# Substitutions in a minibinder against an Erwiniaceae fimbrial protein

The target was a fimbrial protein from Erwiniaceae.

Target sequence: MPLVKHCRKSRACVLLLAAAALNLTPSDADTLLLNFTAFLVNGTCEFNLDKSHMNLGTTLATEMAAHTLVNPQPFELEIKNCTIAGVSNPIIRISGQGEMLDKWVFRNSSSTAQNIGVMLVNSAVPPTYASRALSPSDDISLTETGGNIDNQKLPFYAGLTCGDATQCANARGGQVVASVTFTLDFL

Starting binder sequence: LFYYYSLSIEQFFQAYILPDGEDTAEARAKAEAELAALAAKSTTKRRLRFRNENGEEVEVELN

Modelled complex:
């Protein structure tokens, strides 16, 4: 099976034109999709985010009070177009860089703000700081009798926090950047 | 023959926190410009991981 992770656009830039001629005809793209489907006996699902990039805005340091979730904004993870049924023990795993500031917050090391990060909550309604912060050790179970995960919409909120009073006293302004990966796993 | 796979997608968040005493229209415009520049570089990343015919785990970036 020709997997092109090492042959994507950056693979030997000189060979990109030859590979593009071989791999970028309209029928080549369709053939690749068919090969994935034929190889995956249980089929696949689609993951979609309604907002794959979220600007949580520009906020004042004075708005970063202790025990406060600032500007919580909703987003939704959708599982759809599944060609599989009857899977057992499907879960959503959450991963990303972060730290504990009384609540787990996600933040990449490229962030220039200090003691400030993104608190993630699995909720259909606007959360507060008291809400349960998601962390990399958390899984969201999708287990159902019969395992039908198609057309599932998982609601989330993301907001900013500096944590408790001790952590917030050391907070410094700057940019907050966070990348969070949602992984659909089975078993 | 059984196949293993997992599917992942990356969510990206960004914000800017202005220090005390620096809340001006100019500072906010600069912060928003930096956020917009970073947003222009980001793309949604989807990955499929599965086991091929040789039993090797392979990861493919979708789109």
């Amino acid at each position: 099976m020709p997997l092109v992770k090492h042959c994507r656009k950056s693979r030997a830039c000189v060979l990109l034109l030859a590979a593009a001629a071989l791999n970028l005809t309209p029928s080549d793209a369709d053939t690749l999709l068919l090969n994935f489907t034929a190889f995956l006996v249980n089929g696949t699902c689609e993951f979609n985010l309604d907002k794959s990039h979220m600007n949580l805005g520009t906020t004042l340091a004075t708005e970063m009070a202790a025990h406060t979730l600032v500007n919580p904004q909703p987003f939704e993870l959708e599982i759809k177009n599944c060609t599989i049924a009857g899977v057992s023990n499907p879960i959503i795993r959450i991963s990303g860089q972060g730290e504990m500031l009384d609540k787990w917050v996600f933040r990449n090391s490229s962030s220039t703000a200090q003691n400030i990060g993104v608190m993630l909550v699995n909720s259909a309604v606007p959360p507060t700081y008291a809400s349960r912060a998601l962390s990399p050790s958390d899984d969201i179970s999708l287990t159902e009798t019969g395992g039908n995960i198609d057309n599932q919409k998982l609601p989330f909120y993301a907001g900013l926090t500096c944590g408790d009073a001790t952590q917030c006293a050391n907070a410094r302004g700057g940019q907050v950047v966070a990348s969070v990966t949602f992984t659909l796993d089975f078993l | 023959l059984f196949y293993y796979y997992s599917l992942s997608i990356e969510q990206f968040f960004q914000a800017y926190i202005l220090p005390d005493g620096e809340d001006t229209a100019e500072a906010r415009a600069k912060a928003e410009a930096e956020l917009a520049a970073l947003a222009a570089k980001s793309t949604t990343k989807r990955r499929l991981r599965f086991r091929n015919e040789n039993g090797e785990e392979v990861e493919v970036e979708l789109n």

All structures and binding outcomes described here were predicted by computation, and none was measured.

## The binder loop beside target S52 and H53

The first variant carried T44P in a binder loop, where threonine had contacted and hydrogen-bonded to target S52. Predicted binding was higher than for the starting design. Proline gave up the hydrogen bond but lay against both target S52 and H53, and its rigid ring may have steadied the loop. This variant became the parent.

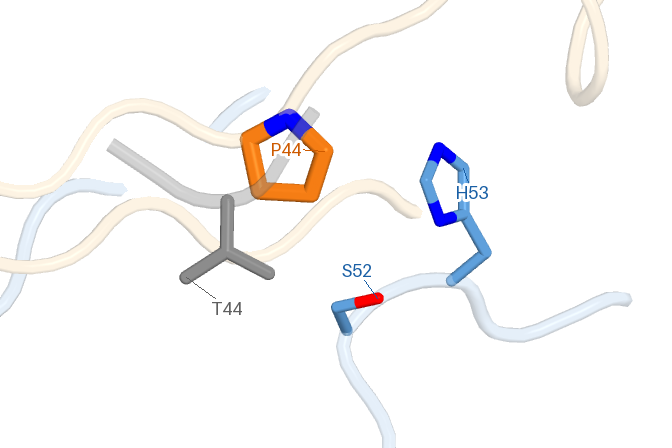
T44P beside target S52 and H53, with the old side chain in gray, the new one in orange and target residues in blue. Only one of the repeated predictions is pictured each time, with dashes for its possible hydrogen bonds; only those that persist from model to model count as bonds in the text.

S6F/I9V/R28Y/P44T restored the loop threonine and changed three other binder residues. S6 had touched target D185, I9 had touched target F47, N48 and L49, and R28 had hydrogen-bonded to the target T58 backbone. With these substitutions, the computed verdict was impaired binding. Valine lost target N48 and threonine lost target H53, while the new aromatic rings met target T183, T58 and L60. Removing the proline probably contributed, given its effect alone.

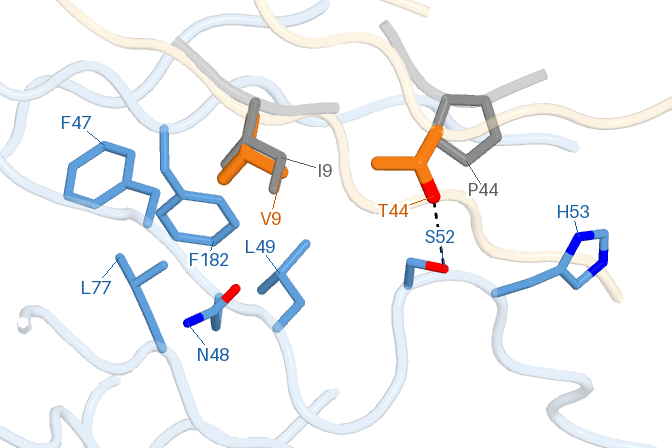
I9V and P44T near target F47, N48, L49, S52 and H53.

## The middle of the binder's first strand

F13I/S42T replaced a strand phenylalanine surrounded by target M54, L56, F75, V118, L120, A158, A178 and V180, and a loop serine against target H53. The predicted effect was stronger binding. Isoleucine touched only target M54, L56 and V118, while threonine kept a backbone hydrogen bond to target H53. A β-branched residue may have suited the strand despite its reduced reach, although neither substitution was tested alone. Both were carried forward.

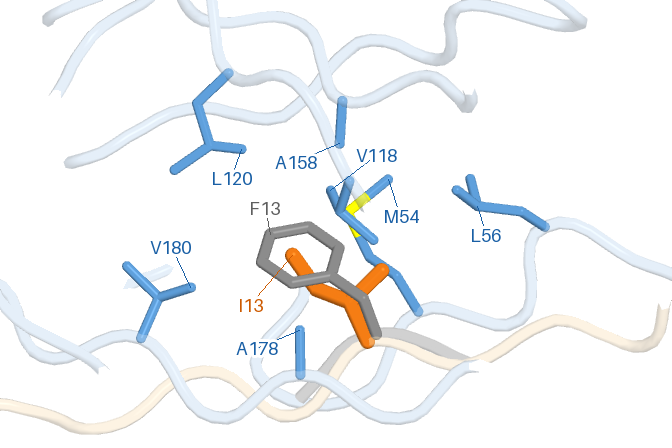
F13I among target M54, L56, V118, L120 and V180.

In L7F/I13Y/Y16L/R46L, the new isoleucine was replaced along with binder L7 (against target C45 and F47), Y16 (against target G174 and Q175) and R46 (bonded to the target F47 backbone). Predicted affinity decreased sharply. Binder Y13 recovered most of the earlier phenylalanine's contacts and F7 reached target F186, but L16 lost target G174 and L46 made no lasting contact. Burying a hydroxyl in a hydrophobic pocket was one possible cost among several.

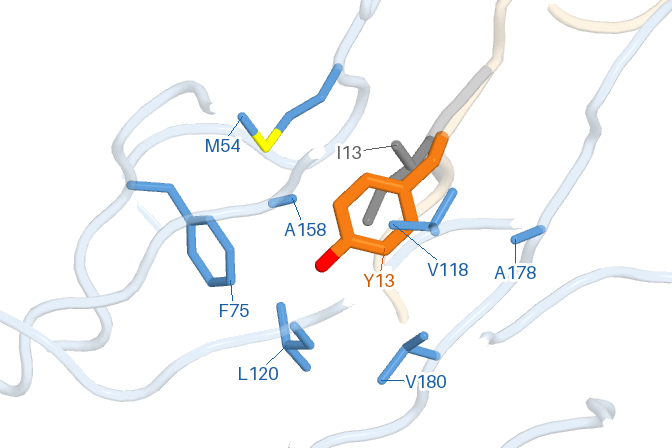
I13Y among target M54, F75, V118, A158 and V180.

A15G/R46K removed a binder methyl group that touched target L160 and exchanged the arginine bonded to the target F47 backbone. Computationally, this variant bound comparably to the parent, which was retained. Glycine lost the side-chain contact but still paired with the target V176 backbone. Lysine preserved the arginine's bond and added another to target N48. The changes may have been minor, or may have offset each other.

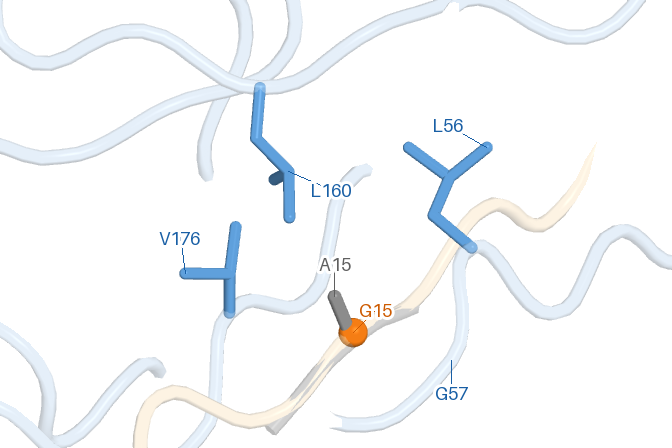
A15G near target L56, G57, L160 and V176.

Y3I/I13M/A39F/F50G changed the pocket isoleucine and three peripheral binder residues. Y3 and A39 had only grazed target V41 and H53, respectively, and F50 had made no persistent contact. Modelled binding was lower. Methionine reached target L120 and V180 but left L56, and the new phenylalanine rested on target H53. Methionine's flexibility or a glycine in the binder's second strand could each have been responsible.

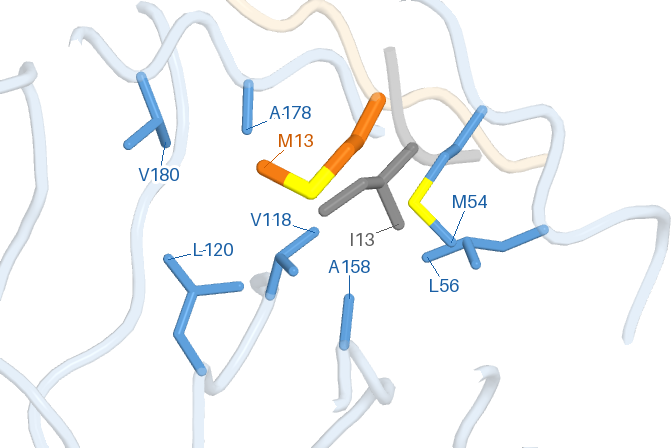
I13M among target M54, L56, V118, L120 and V180.

## The strand end and helix near target T58

L18Y/L48D altered the end of the binder's first strand, where L18 lay against target T58 and L60, and a second-strand leucine with no stable target contact. The predicted verdict was severe impairment. Tyrosine kept the leucine's contacts and added target T59, while aspartate did not engage the target. Binder E32 lost its hydrogen bond to target T58. The ring may have disturbed this region, or the new charge may have destabilized the binder's fold.

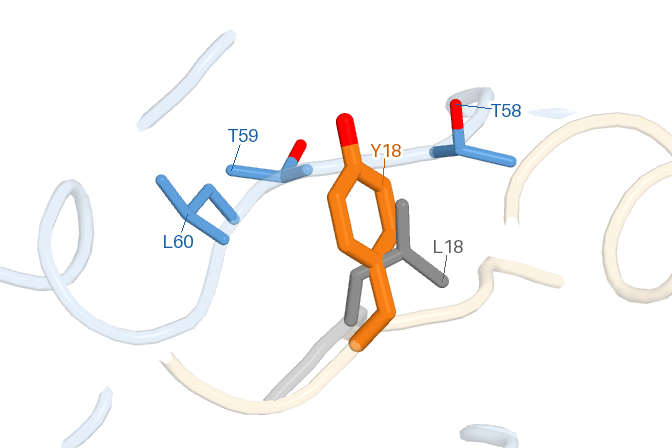
L18Y beside target T58, T59 and L60.

L35P replaced a leucine in the binder helix that had rested on target Q175. The expected effect was much weaker binding. Proline only brushed target N55 and Q175, binder E32 lost its bond to target T58, and binder I17 lost contact with target M64. Proline cannot donate a backbone hydrogen bond, so it probably distorted the helix, in contrast to its effect in the loop.

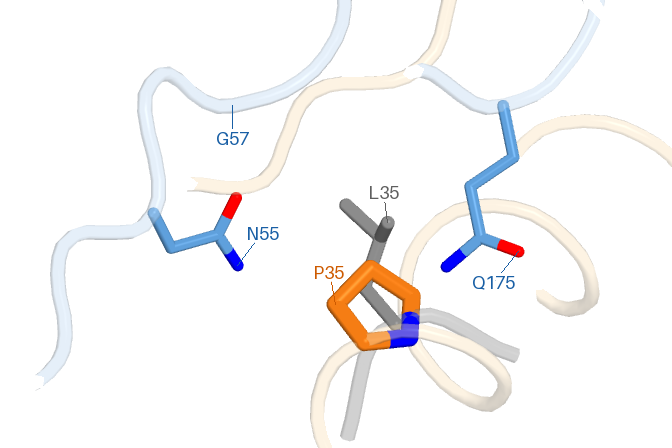
L35P near target N55, G57 and Q175.

## The first strand along target F47 to L60

F12E/Q14I changed binder F12, which had touched target H53 and V177, and binder Q14, which had touched target N55. Computed affinity fell steeply. Glutamate hydrogen-bonded to target S179 and lost V177, which the isoleucine now reached. Backbone pairing persisted, but binder E32 again lost its bond to target T58. Exchanging an aromatic ring for a charge was a plausible cause, though it was not isolated.

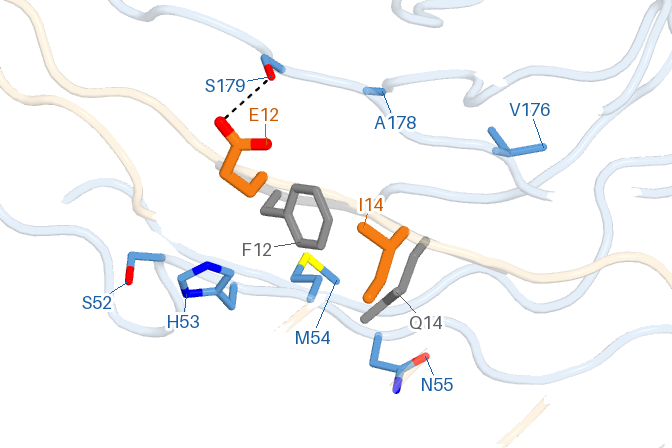
F12E and Q14I near target S52, H53, M54, N55 and S179.

Q11K replaced a binder glutamine that sat among target L49, S52, F75 and F182 and hydrogen-bonded to the target K51 backbone. In the predictions, this variant bound about as well as the parent, and it was not adopted. Lysine kept that bond and touched target L49, M54 and F75. Its long aliphatic stem and polar tip apparently served much as glutamine had.

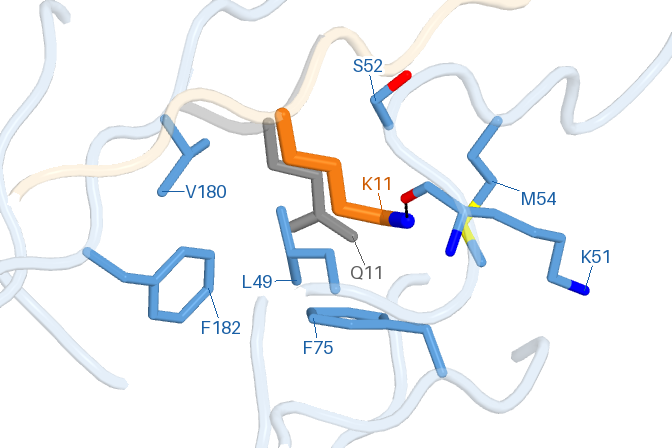
Q11K among target L49, K51, M54, F75 and F182.

L18V shortened the binder side chain lying against target T58 and L60. Predicted binding held steady, and the parent was kept. Valine no longer touched target T58 but retained L60 and the backbone bonds to target T59 and A61, suggesting that a smaller aliphatic group was sufficient.

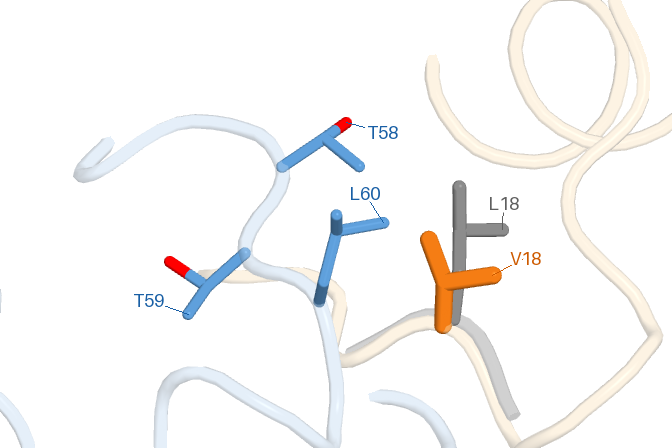
L18V beside target T58, T59 and L60.

Q11Y/F50V exchanged the glutamine bonded to the target K51 backbone, together with a binder phenylalanine that lacked a consistent target contact. The modelled result was a large impairment of binding. Tyrosine spread across target L49, K51 through M54, F75 and F182, but the glutamine's side-chain bond disappeared, as did the bond from binder T42 to target H53. The rigid ring may have crowded the site, although an effect of F50V on the fold could not be excluded.

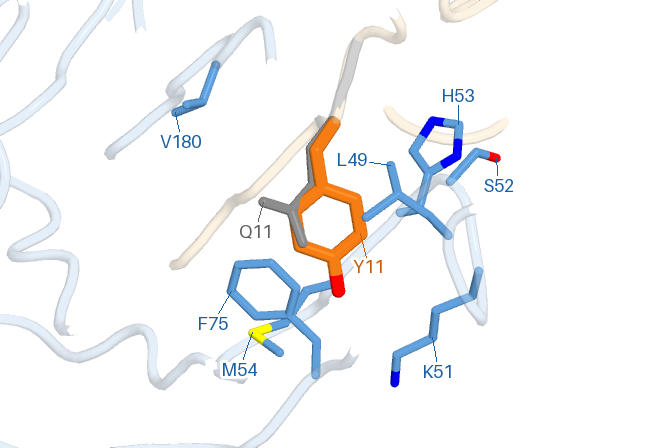
Q11Y among target L49, K51, S52, H53, M54 and F75.

L18Q placed an amide where the binder leucine had met target T58 and L60. Binding was predicted to become weaker. Glutamine kept the same contacts as valine had, so these did not explain the difference. Elsewhere, binder E32 lost its bond to target T58, and binder F12 shifted from target H53 and V177 toward S179. The comparison with valine suggested a preference for a nonpolar side chain here.

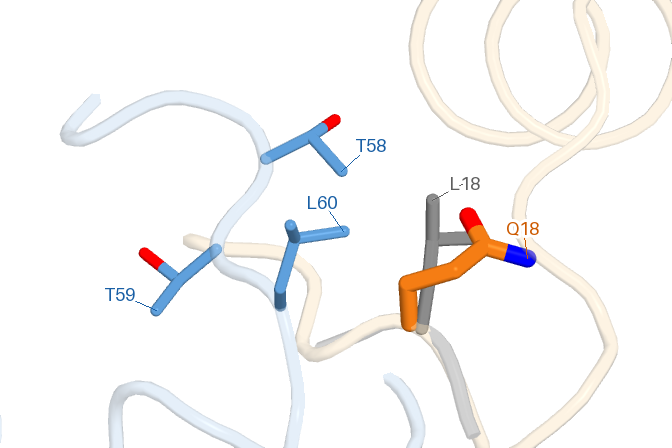
L18Q beside target T58, T59 and L60.

Y4H/Y5F/I9Q/Q11M changed the early part of the binder strand. Y4 had grazed target F186, while Y5 had touched target V41, G43 and I84 and bonded to the target G43 and C45 backbones. Binder I9 had lain along target F47 to L49, and Q11 had bonded to the target K51 backbone. Predicted affinity increased, and this variant became the parent.

Histidine hydrogen-bonded to target D185, and phenylalanine, lacking the tyrosine's bonds, lay against target I84 and F186. The new glutamine retained target F47 and L49 and bonded to the latter's backbone. Methionine settled among target L49, K51, M54, F75 and F182. A flexible nonpolar chain plausibly suited this largely hydrophobic pocket, but no single substitution could be credited.

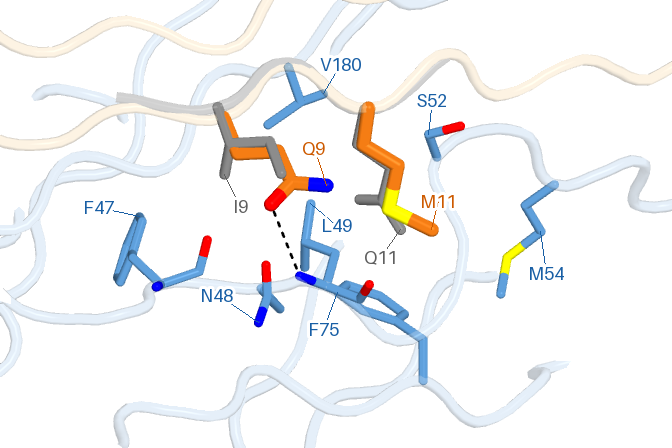
Q11M and I9Q near target F47, N48, L49, M54 and F75.

F12R/E34D replaced the binder ring against target H53 and V177 and a helix glutamate in marginal contact with target Q175. Computationally, this variant bound far less favorably than the new parent. Arginine kept the ring's partners and added a hydrogen bond to target S179, while aspartate remained marginal, so the local contacts offered little explanation. Bonds from binder E32 to the target T58 backbone and from binder A39 to target H53 were lost, possibly reflecting a shifted helix.

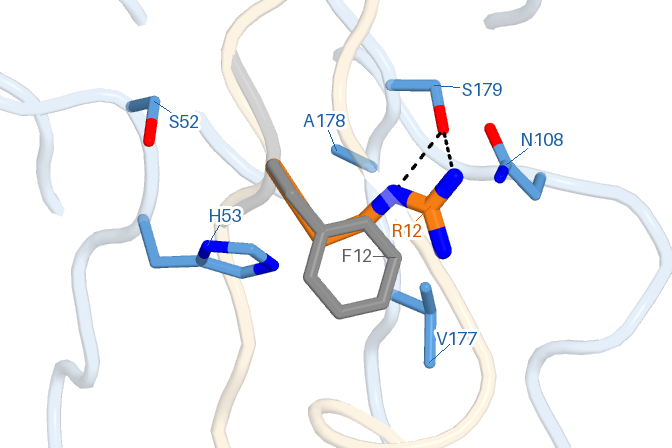
F12R near target S52, H53, V177 and S179.

F12N/L18F changed the same phenylalanine and the binder leucine against target T58 and L60. Predicted binding was much lower. Asparagine bonded to target S179 but lost H53 and V177, and the new phenylalanine lost target L60. Binder E32 and A39 again lost hydrogen bonds to the target. Either substitution could have been responsible, although the result resembled those of the other polar replacements at binder position 12.

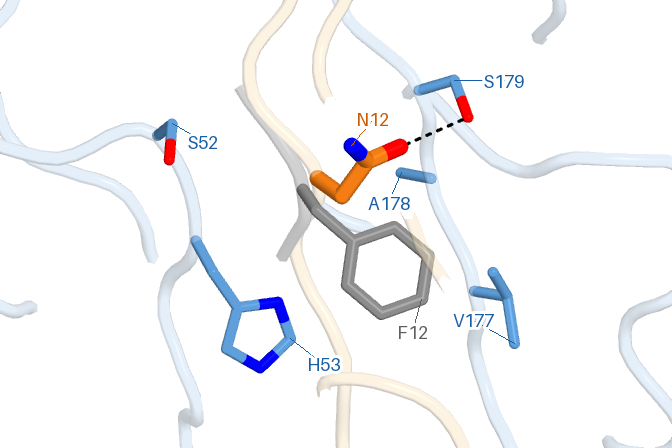
F12N near target S52, H53, V177 and S179.

## The interface as a whole

The best design carried Y4H/Y5F/I9Q/Q11M/F13I/S42T/T44P. It was predicted to bind far better than the starting design, and its interface was modelled with confidence.

Final binder sequence: LFYHFSLSQEMFIQAYILPDGEDTAEARAKAEAELAALAAKTTPKRRLRFRNENGEEVEVELN

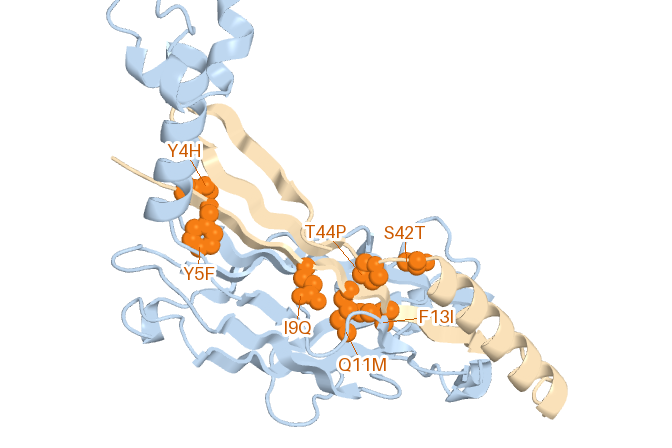
The final complex, with the target in pale blue, the binder in pale orange and side chains that differ from the start as orange spheres.

The predictions favored a long binder strand, with backbone bonds spanning positions 7 to 18, paired with target segments S52 to A61 and G174 to L184. The preferred design filled the hydrophobic pockets with flexible methionine at binder position 11 and branched isoleucine at 13, and retained L7 and I17 as nonpolar contacts. It kept an aromatic ring at 12 against target H53 and V177, and an aliphatic residue at 18, where valine also served. Histidine at 4 and glutamine at 9 supplied hydrogen bonds, though most of these preferences rested on combined substitutions.

Outside the strand, the predictions favored proline at binder loop position 44 and an intact helix. Every variant in which binder E32 lost a bond to target T58 fared worse, although that association did not establish a cause. The predictions argued against proline at binder position 35 and glutamine at 18 and, less directly, against tyrosine at 11 or 13, aromatic rings at 18, and polar or charged residues at 12. Broader contact alone did not reliably improve predicted binding.